The starting design was a 67-residue, three-helix minibinder set against a winged helix-turn-helix transcriptional regulator from Sphingomonadaceae.

Target sequence: MCVETNLIGDVPLRQAESDEIFHHLTRRWVLQILMALNSRQMRFTCLRRAIPKVSANVLTARLRELETARLITRTNLPPPTVYQVYELGPLAQDLRPALDHLEHWKLHLSEFNRSTPLDDEQ

Starting binder sequence: NEDEEELLYRGLGAILFAALIKRRGKSEEGRKILRRFQREIREFAKDFSPETAEWFNEVFRKILEAQ

The two are predicted to dock like this:
Amino acid sequence: MCVETNLIGDVPLRQAESDEIFHHLTRRWVLQILMALNSRQMRFTCLRRAIPKVSANVLTARLRELETARLITRTNLPPPTVYQVYELGPLAQDLRPALDHLEHWKLHLSEFNRSTPLDDEQ
Amino acid sequence: NEDEEELLYRGLGAILFAALIKRRGKSEEGRKILRRFQREIREFAKDFSPETAEWFNEVFRKILEAQ
């Protein structure tokens, strides 16, 4: 019997799980990592290029934390490649629509800030 | 202004959390958790300049409506 198929509805997170996920999603660099991986899977060096201000040590720590929280997954690519890539994990797949919206609004923030009068008016 | 940009990225991460909660649970318990974190997210935004806070709250509202 396929009980999981028939239980389509609310499956609320427990309070402790909610606090933990909130903590991870609000840590420094995490949004930038998730937005980068929303566009495509990436090797460590690609993430470094996408987030140039983060140090290698800090990025390594964040990726480990996100992997433990199942927000990202580290995968060995099948041949002919031999390197590992990071991608959005199972929990973060539900975040893709919101990440798409944030990418759009991030562009608007840049345009918004650029249209603010600057030194030219002094 | 690096401090405000960093704070903004962390705040947008909190919006992602709220979106996750809304998408995964429409029960009374899920709505209760969401209301608690909506308050925390708005507290998080109080350190923004007024213009940034308005933009942040608008993004928050629109993302939650889309869920």

Helix 1 lay across a largely hydrophobic surface, with L16 among the target's L31, A98, L99 and L102, and F17 against its S18, I21, F22 and L25. Helix 2 brought F37 to the target's F22, while helix 3 ran alongside its H101, W105 and L109. Around the edges, the binder's E6, R24 and R36 formed salt bridges with the target's R28, D94 and D19, respectively. All structures and binding outcomes here were computed, not measured. Each variant was built on the best design so far, the template, and compared with it.

The first mutation was K62S, in helix 3, where the lysine rested on the target's W105. The variant showed improved predicted binding and became the template. Serine still touched W105, and the binder's E58 now reached that ring too, although A66 drew back from the target's H101. Shortening the side chain may have let the helix settle better around the tryptophan.

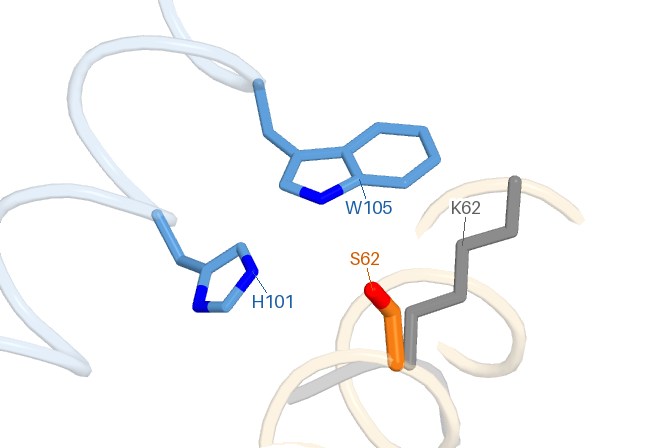
K62S beside the target's H101 and W105, with the old side chain in gray, the new one in orange and target residues in blue. Each close-up shows one of several predicted models, with close polar atoms joined by dashes; some don't hold up in repeat predictions, and the text doesn't count them.

One turn along, A66S replaced an alanine that only grazed the target's H101. It seemed to leave predicted complex formation essentially unaffected and was not kept. The hydroxyl did hydrogen-bond to H101, but such a bond near a helix end may barely repay the water it displaces.

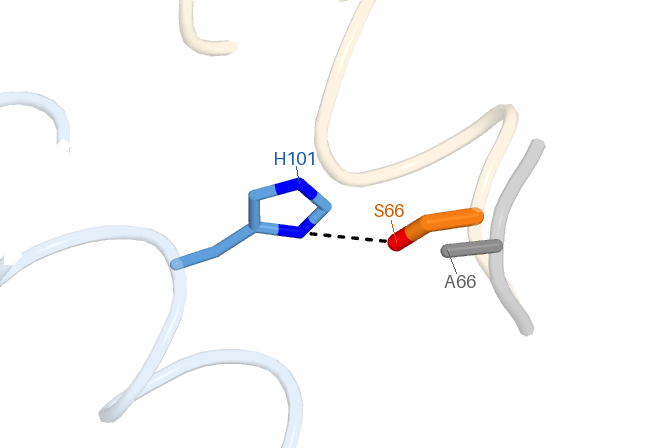
A66S with the target's H101.

E2R, L16Y and E51D came together. E2 had paired with the target's K53, L16 had sat in the leucine-lined pocket, and E51 had leaned on the target's F112. The bottom line was much poorer predicted binding, and the template stayed. No reliable bound arrangement emerged. Tyrosine may have been too large and polar for the pocket, and arginine could have repelled K53, but the effects could not be separated.

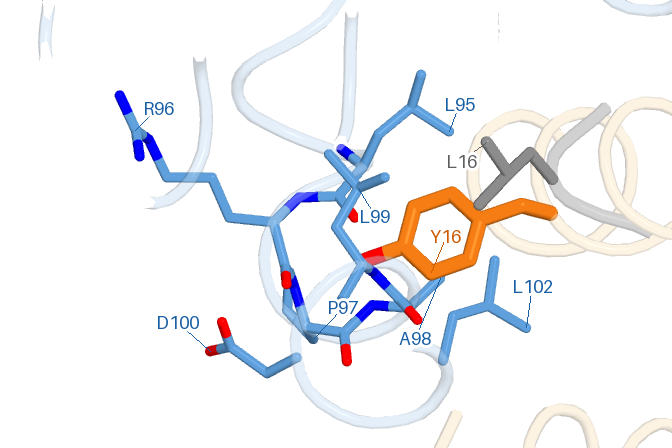
L16Y, with the variant laid onto the earlier design's pose, among the target's L95, A98, L99 and L102.

Consider I63Y, at an isoleucine that touched the target's A98, H101 and L102. Predicted affinity was lowered, and the mutation was dropped. Tyrosine lay against W105 instead, the binder's E58 lost that ring, and L16 exchanged the target's L31 for L95. The aromatic side chain probably did not fit the isoleucine's space and shifted the binder.

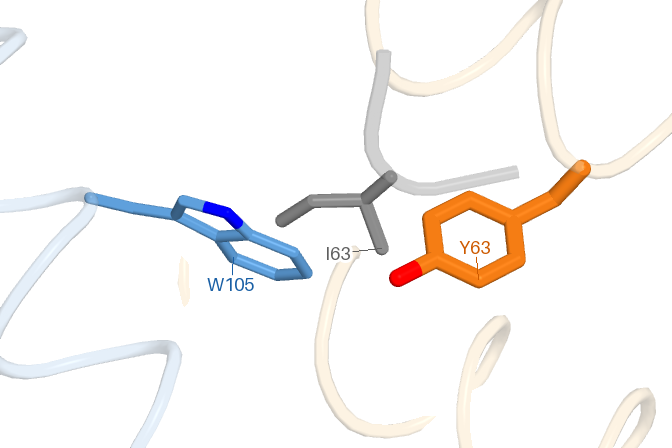
I63Y beside the target's W105, with the old binder laid onto the new pose.

The next variant combined L8W, E51N and S62K, at residues touching the target's L109, F112 and W105, respectively. The modelled complex seemed more loosely bound, so none was retained. Each replacement kept its partner, but the binder's E58 again left W105. Restoring lysine undid the earlier favorable mutation and might explain the loss, leaving the other two hard to judge.

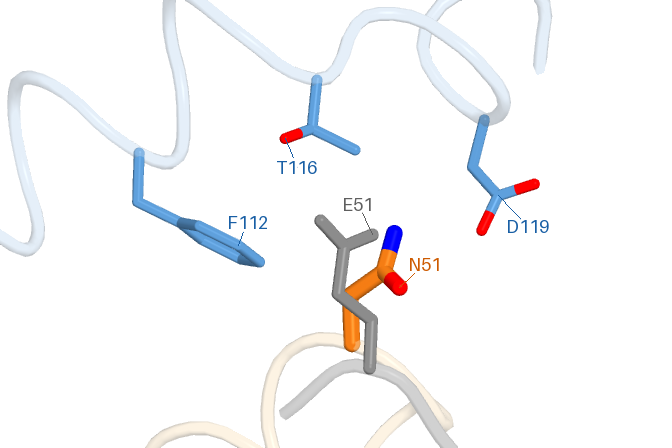
E51N with the target's F112, T116 and D119.

A14V enlarged a helix 1 alanine that faced the target's F22. This variant showed sharply reduced predicted binding and was set aside. Valine touched both F22 and T26, yet farther away the binder's L8 lost the target's L109 and R24 no longer lay against its D94. I suspect the branched side chain propped the helix away from a close-fitting surface.

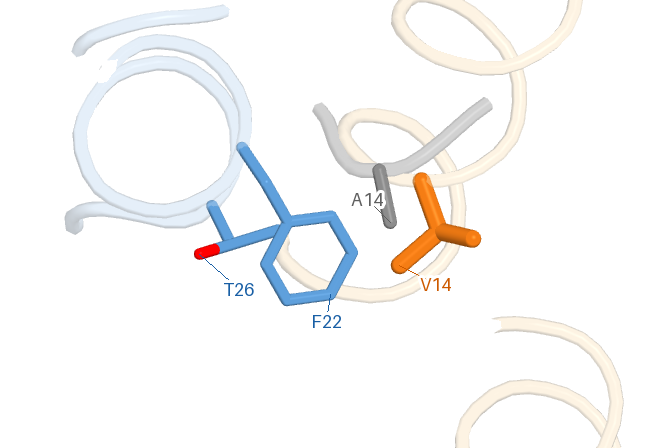
A14V against the target's F22 and T26.

In helix 2, F37L replaced a ring spanning the target's S18, D19 and F22. It seemed to strongly disfavor the predicted complex and was not kept. Leucine reached only F22, and a new hydrogen bond from the binder's S62 to the target's H101 did not compensate. Hydrophobicity alone was apparently no substitute for the ring's breadth.

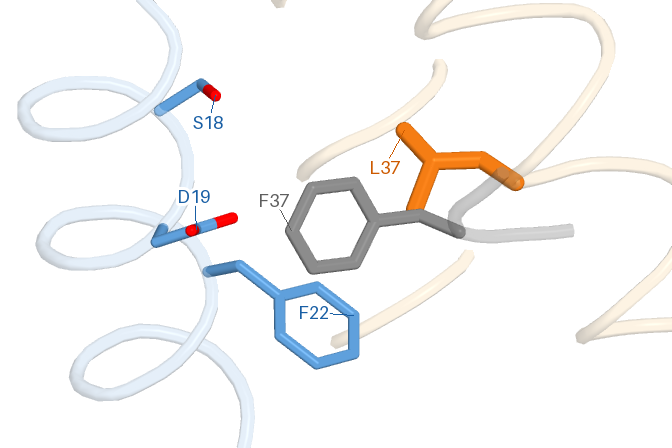
F37L with the target's S18, D19 and F22.

E6Q, L12M and L20G all fell in helix 1. E6 had formed a salt bridge with the target's R28, L12 had touched its L31 and L102, and L20 its L91 and L95. On balance, predicted binding was about the same, and the template stood. Glutamine hydrogen-bonded to R28, methionine kept the leucine's partners, and glycine scarcely reached L95, which the binder's L16 now touched. These positions looked accommodating, though gains and losses may have cancelled.

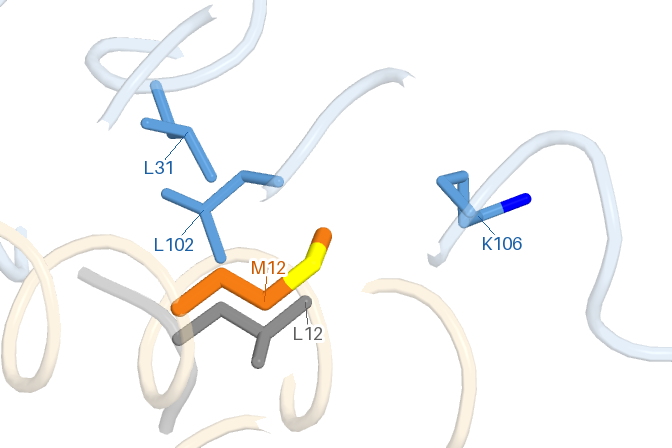
L12M with the target's L31, L102 and K106.

Then came E2Y, E6Q and R23N, at residues that had engaged the target's K53, R28 and D94, respectively. Predicted affinity fell steeply, and all were discarded. Tyrosine lay against the target's P117 and Q122, glutamine just brushed Q122, and asparagine hardly met D94. The binder's R10 also lost its hydrogen bond to the target's T26 backbone. Since E6Q had been tolerated in other company, the other mutations, or the combined loss of charged partners, seemed likelier causes.

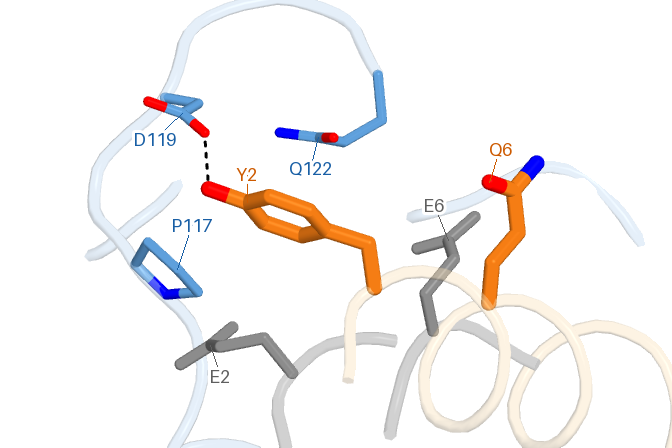
E2Y and E6Q near the target's P117, D119 and Q122, with the old binder laid onto the new pose.

S62E revisited the serine resting on the target's W105. The modelled complex seemed far more loosely bound, and serine stayed. Glutamate hydrogen-bonded to W105, but the binder's L8 and R24 lost their packing against the target's L109 and D94. With lysine and glutamate both inferior to serine, this spot probably suited a small, neutral residue better than a long one of either charge.

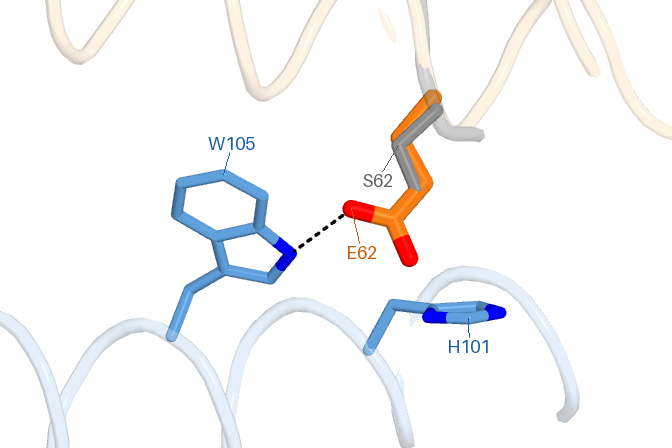
S62E with the target's H101 and W105.

E51A trimmed the glutamate lying on the target's F112. The variant showed essentially unchanged predicted binding and was not adopted. Alanine retained only a glancing touch, suggesting that this peripheral contact contributed little.

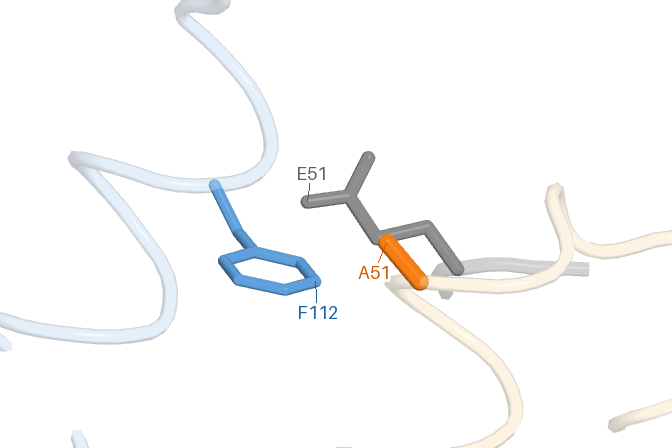
E51A with the target's F112.

G25N added a side chain in the loop after helix 1, where glycine had no stable contact with the target. It seemed to favor predicted complex formation, and the variant became the template. Asparagine hydrogen-bonded to the backbone of the target's L13. Loops leave backbone groups available for pairing, so this plausibly extended the interface without disturbing its center.

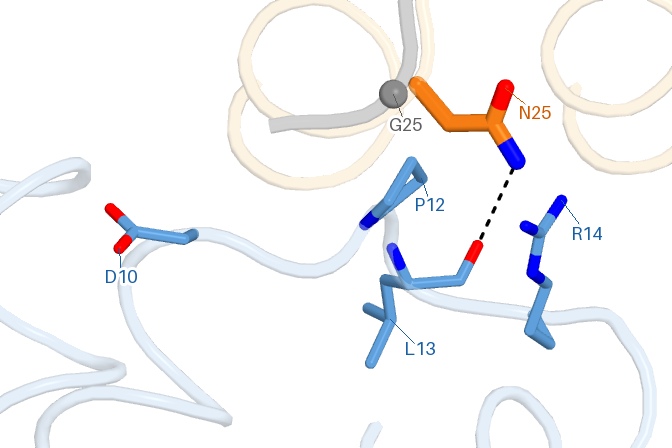
G25N beside the target's D10, P12, L13 and R14.

W55L replaced the helix 3 tryptophan that covered the target's W105, L109 and F112. The upshot was poorer predicted binding, so tryptophan remained. Leucine held only L109, presumably being too small to reach the aromatic residues on either side.

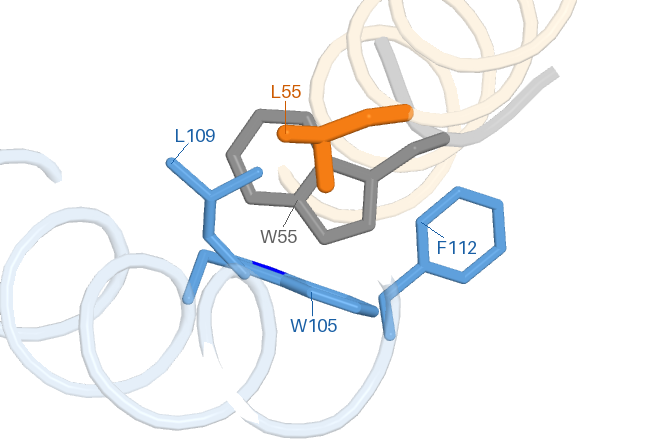
W55L with the target's W105, L109 and F112.

Consider F37E, again at the ring over the target's S18, D19 and F22. Predicted affinity was greatly lowered, and the template was unchanged. Glutamate touched only F22, while the binder's A14 lost F22 and R10 lost the target's T26. A negative charge near D19 may have hurt, but neutral leucine had also fared badly, making loss of the ring the simpler shared explanation.

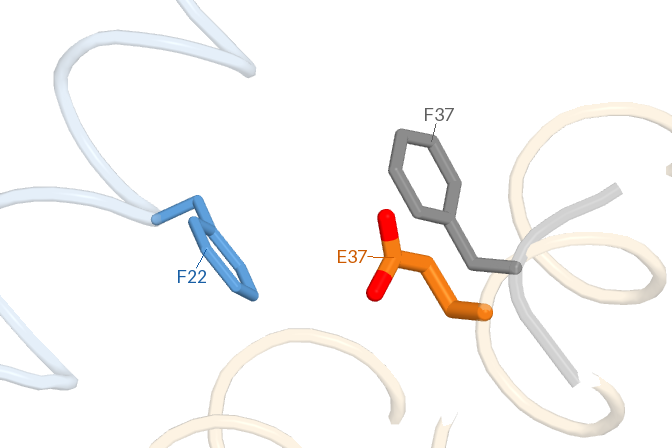
F37E beside the target's F22, with the old binder laid onto the new pose.

Y9N, I15V and I63V arrived together. Y9 had lain against the target's L31 and Q32, I15 had no lasting target contact, and I63 had touched its A98, H101 and L102. The modelled complex seemed more tightly bound, and all three entered the template. Asparagine kept the tyrosine's partners and hydrogen-bonded to the target's K106, which the binder's W55 now touched too. V15 stayed off the interface, and V63 retained only H101. The new hydrogen bond was an attractive explanation, but no mutation was tested alone.

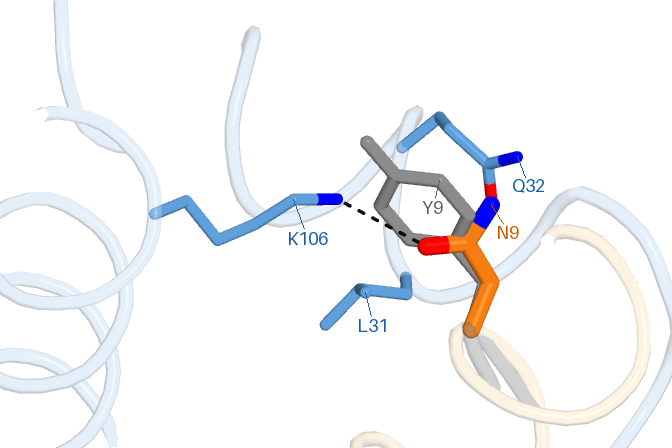
Y9N with the target's L31, Q32 and K106.

F17M replaced the helix 1 ring seated against the target's S18, I21, F22 and L25. The variant showed greatly reduced predicted binding and was not kept. Methionine reached the same residues, though the binder's E5 took over the salt bridge to the target's R28 from E6, and N9 lost the target's L31. The local contacts did not explain so large a loss; perhaps a flexible chain filled the site less well than a rigid ring.

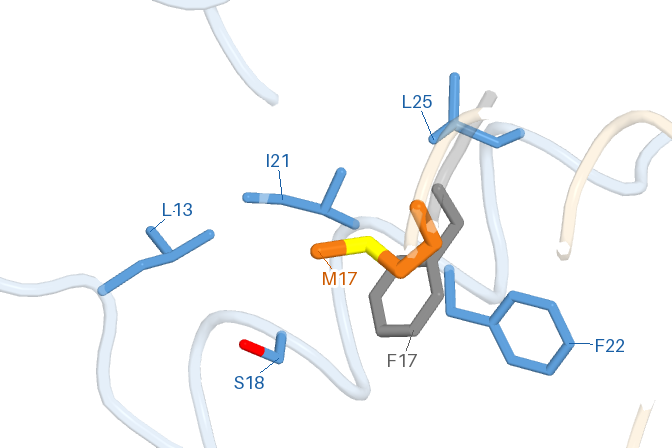
F17M with the target's L13, S18, I21, F22 and L25.

L16H, R23L and A66G were combined. L16 had nestled among the target's L31, L95, A98, L99 and L102, R23 had hydrogen-bonded to its D94 backbone, and A66 had skimmed its H101. The set seemed to strongly disfavor the predicted complex and was dropped. The binder could no longer be placed with confidence. Burying polar histidine among leucines was a likely problem, as with tyrosine earlier, although neither was examined by itself.

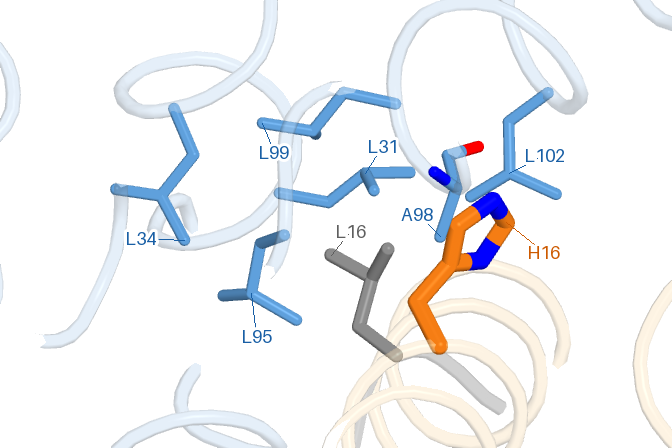
L16H, with the variant laid onto the earlier design's pose, among the target's L31, L34, L95, A98, L99 and L102.

The best design overall carried Y9N, I15V, G25N, K62S and I63V. It had a confidently modelled interface and was predicted to bind far better than the start.

Final binder sequence: NEDEEELLNRGLGAVLFAALIKRRNKSEEGRKILRRFQREIREFAKDFSPETAEWFNEVFRSVLEAQ

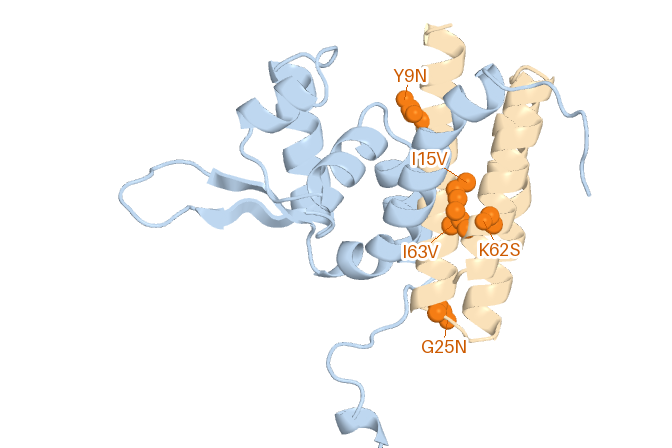
The whole final complex, with the target in pale blue, the binder in pale orange and side chains that differ from the start as orange spheres.

For this target, the predictions favored a close hydrophobic fit around its F22, with aromatic rings at binder positions 17 and 37 and a small alanine at 14. They favored a broad tryptophan at 55 over the target's W105 and L109, a small neutral residue at 62, and a compact aliphatic one at 63. Leucine at 16 appeared well matched to the pocket around the target's L31 and L102, though that evidence came from combined mutations.

At the rim, the predictions favored asparagine at 25, bonding to the target's L13 backbone, and less certainly at 9, reaching its K106. The best design also kept charged partners for the target's K53, R28, D94 and D19, whose individual worth was not established, while positions 51 and 66 tolerated the single changes tried. The changes to avoid were removing the aromatic rings at 17, 37 or 55, adding bulk at 14 or 63, placing a long charged residue at 62 and, probably, putting a polar ring at 16. An extra hydrogen bond did not guarantee better predicted binding, especially when packing elsewhere was lost.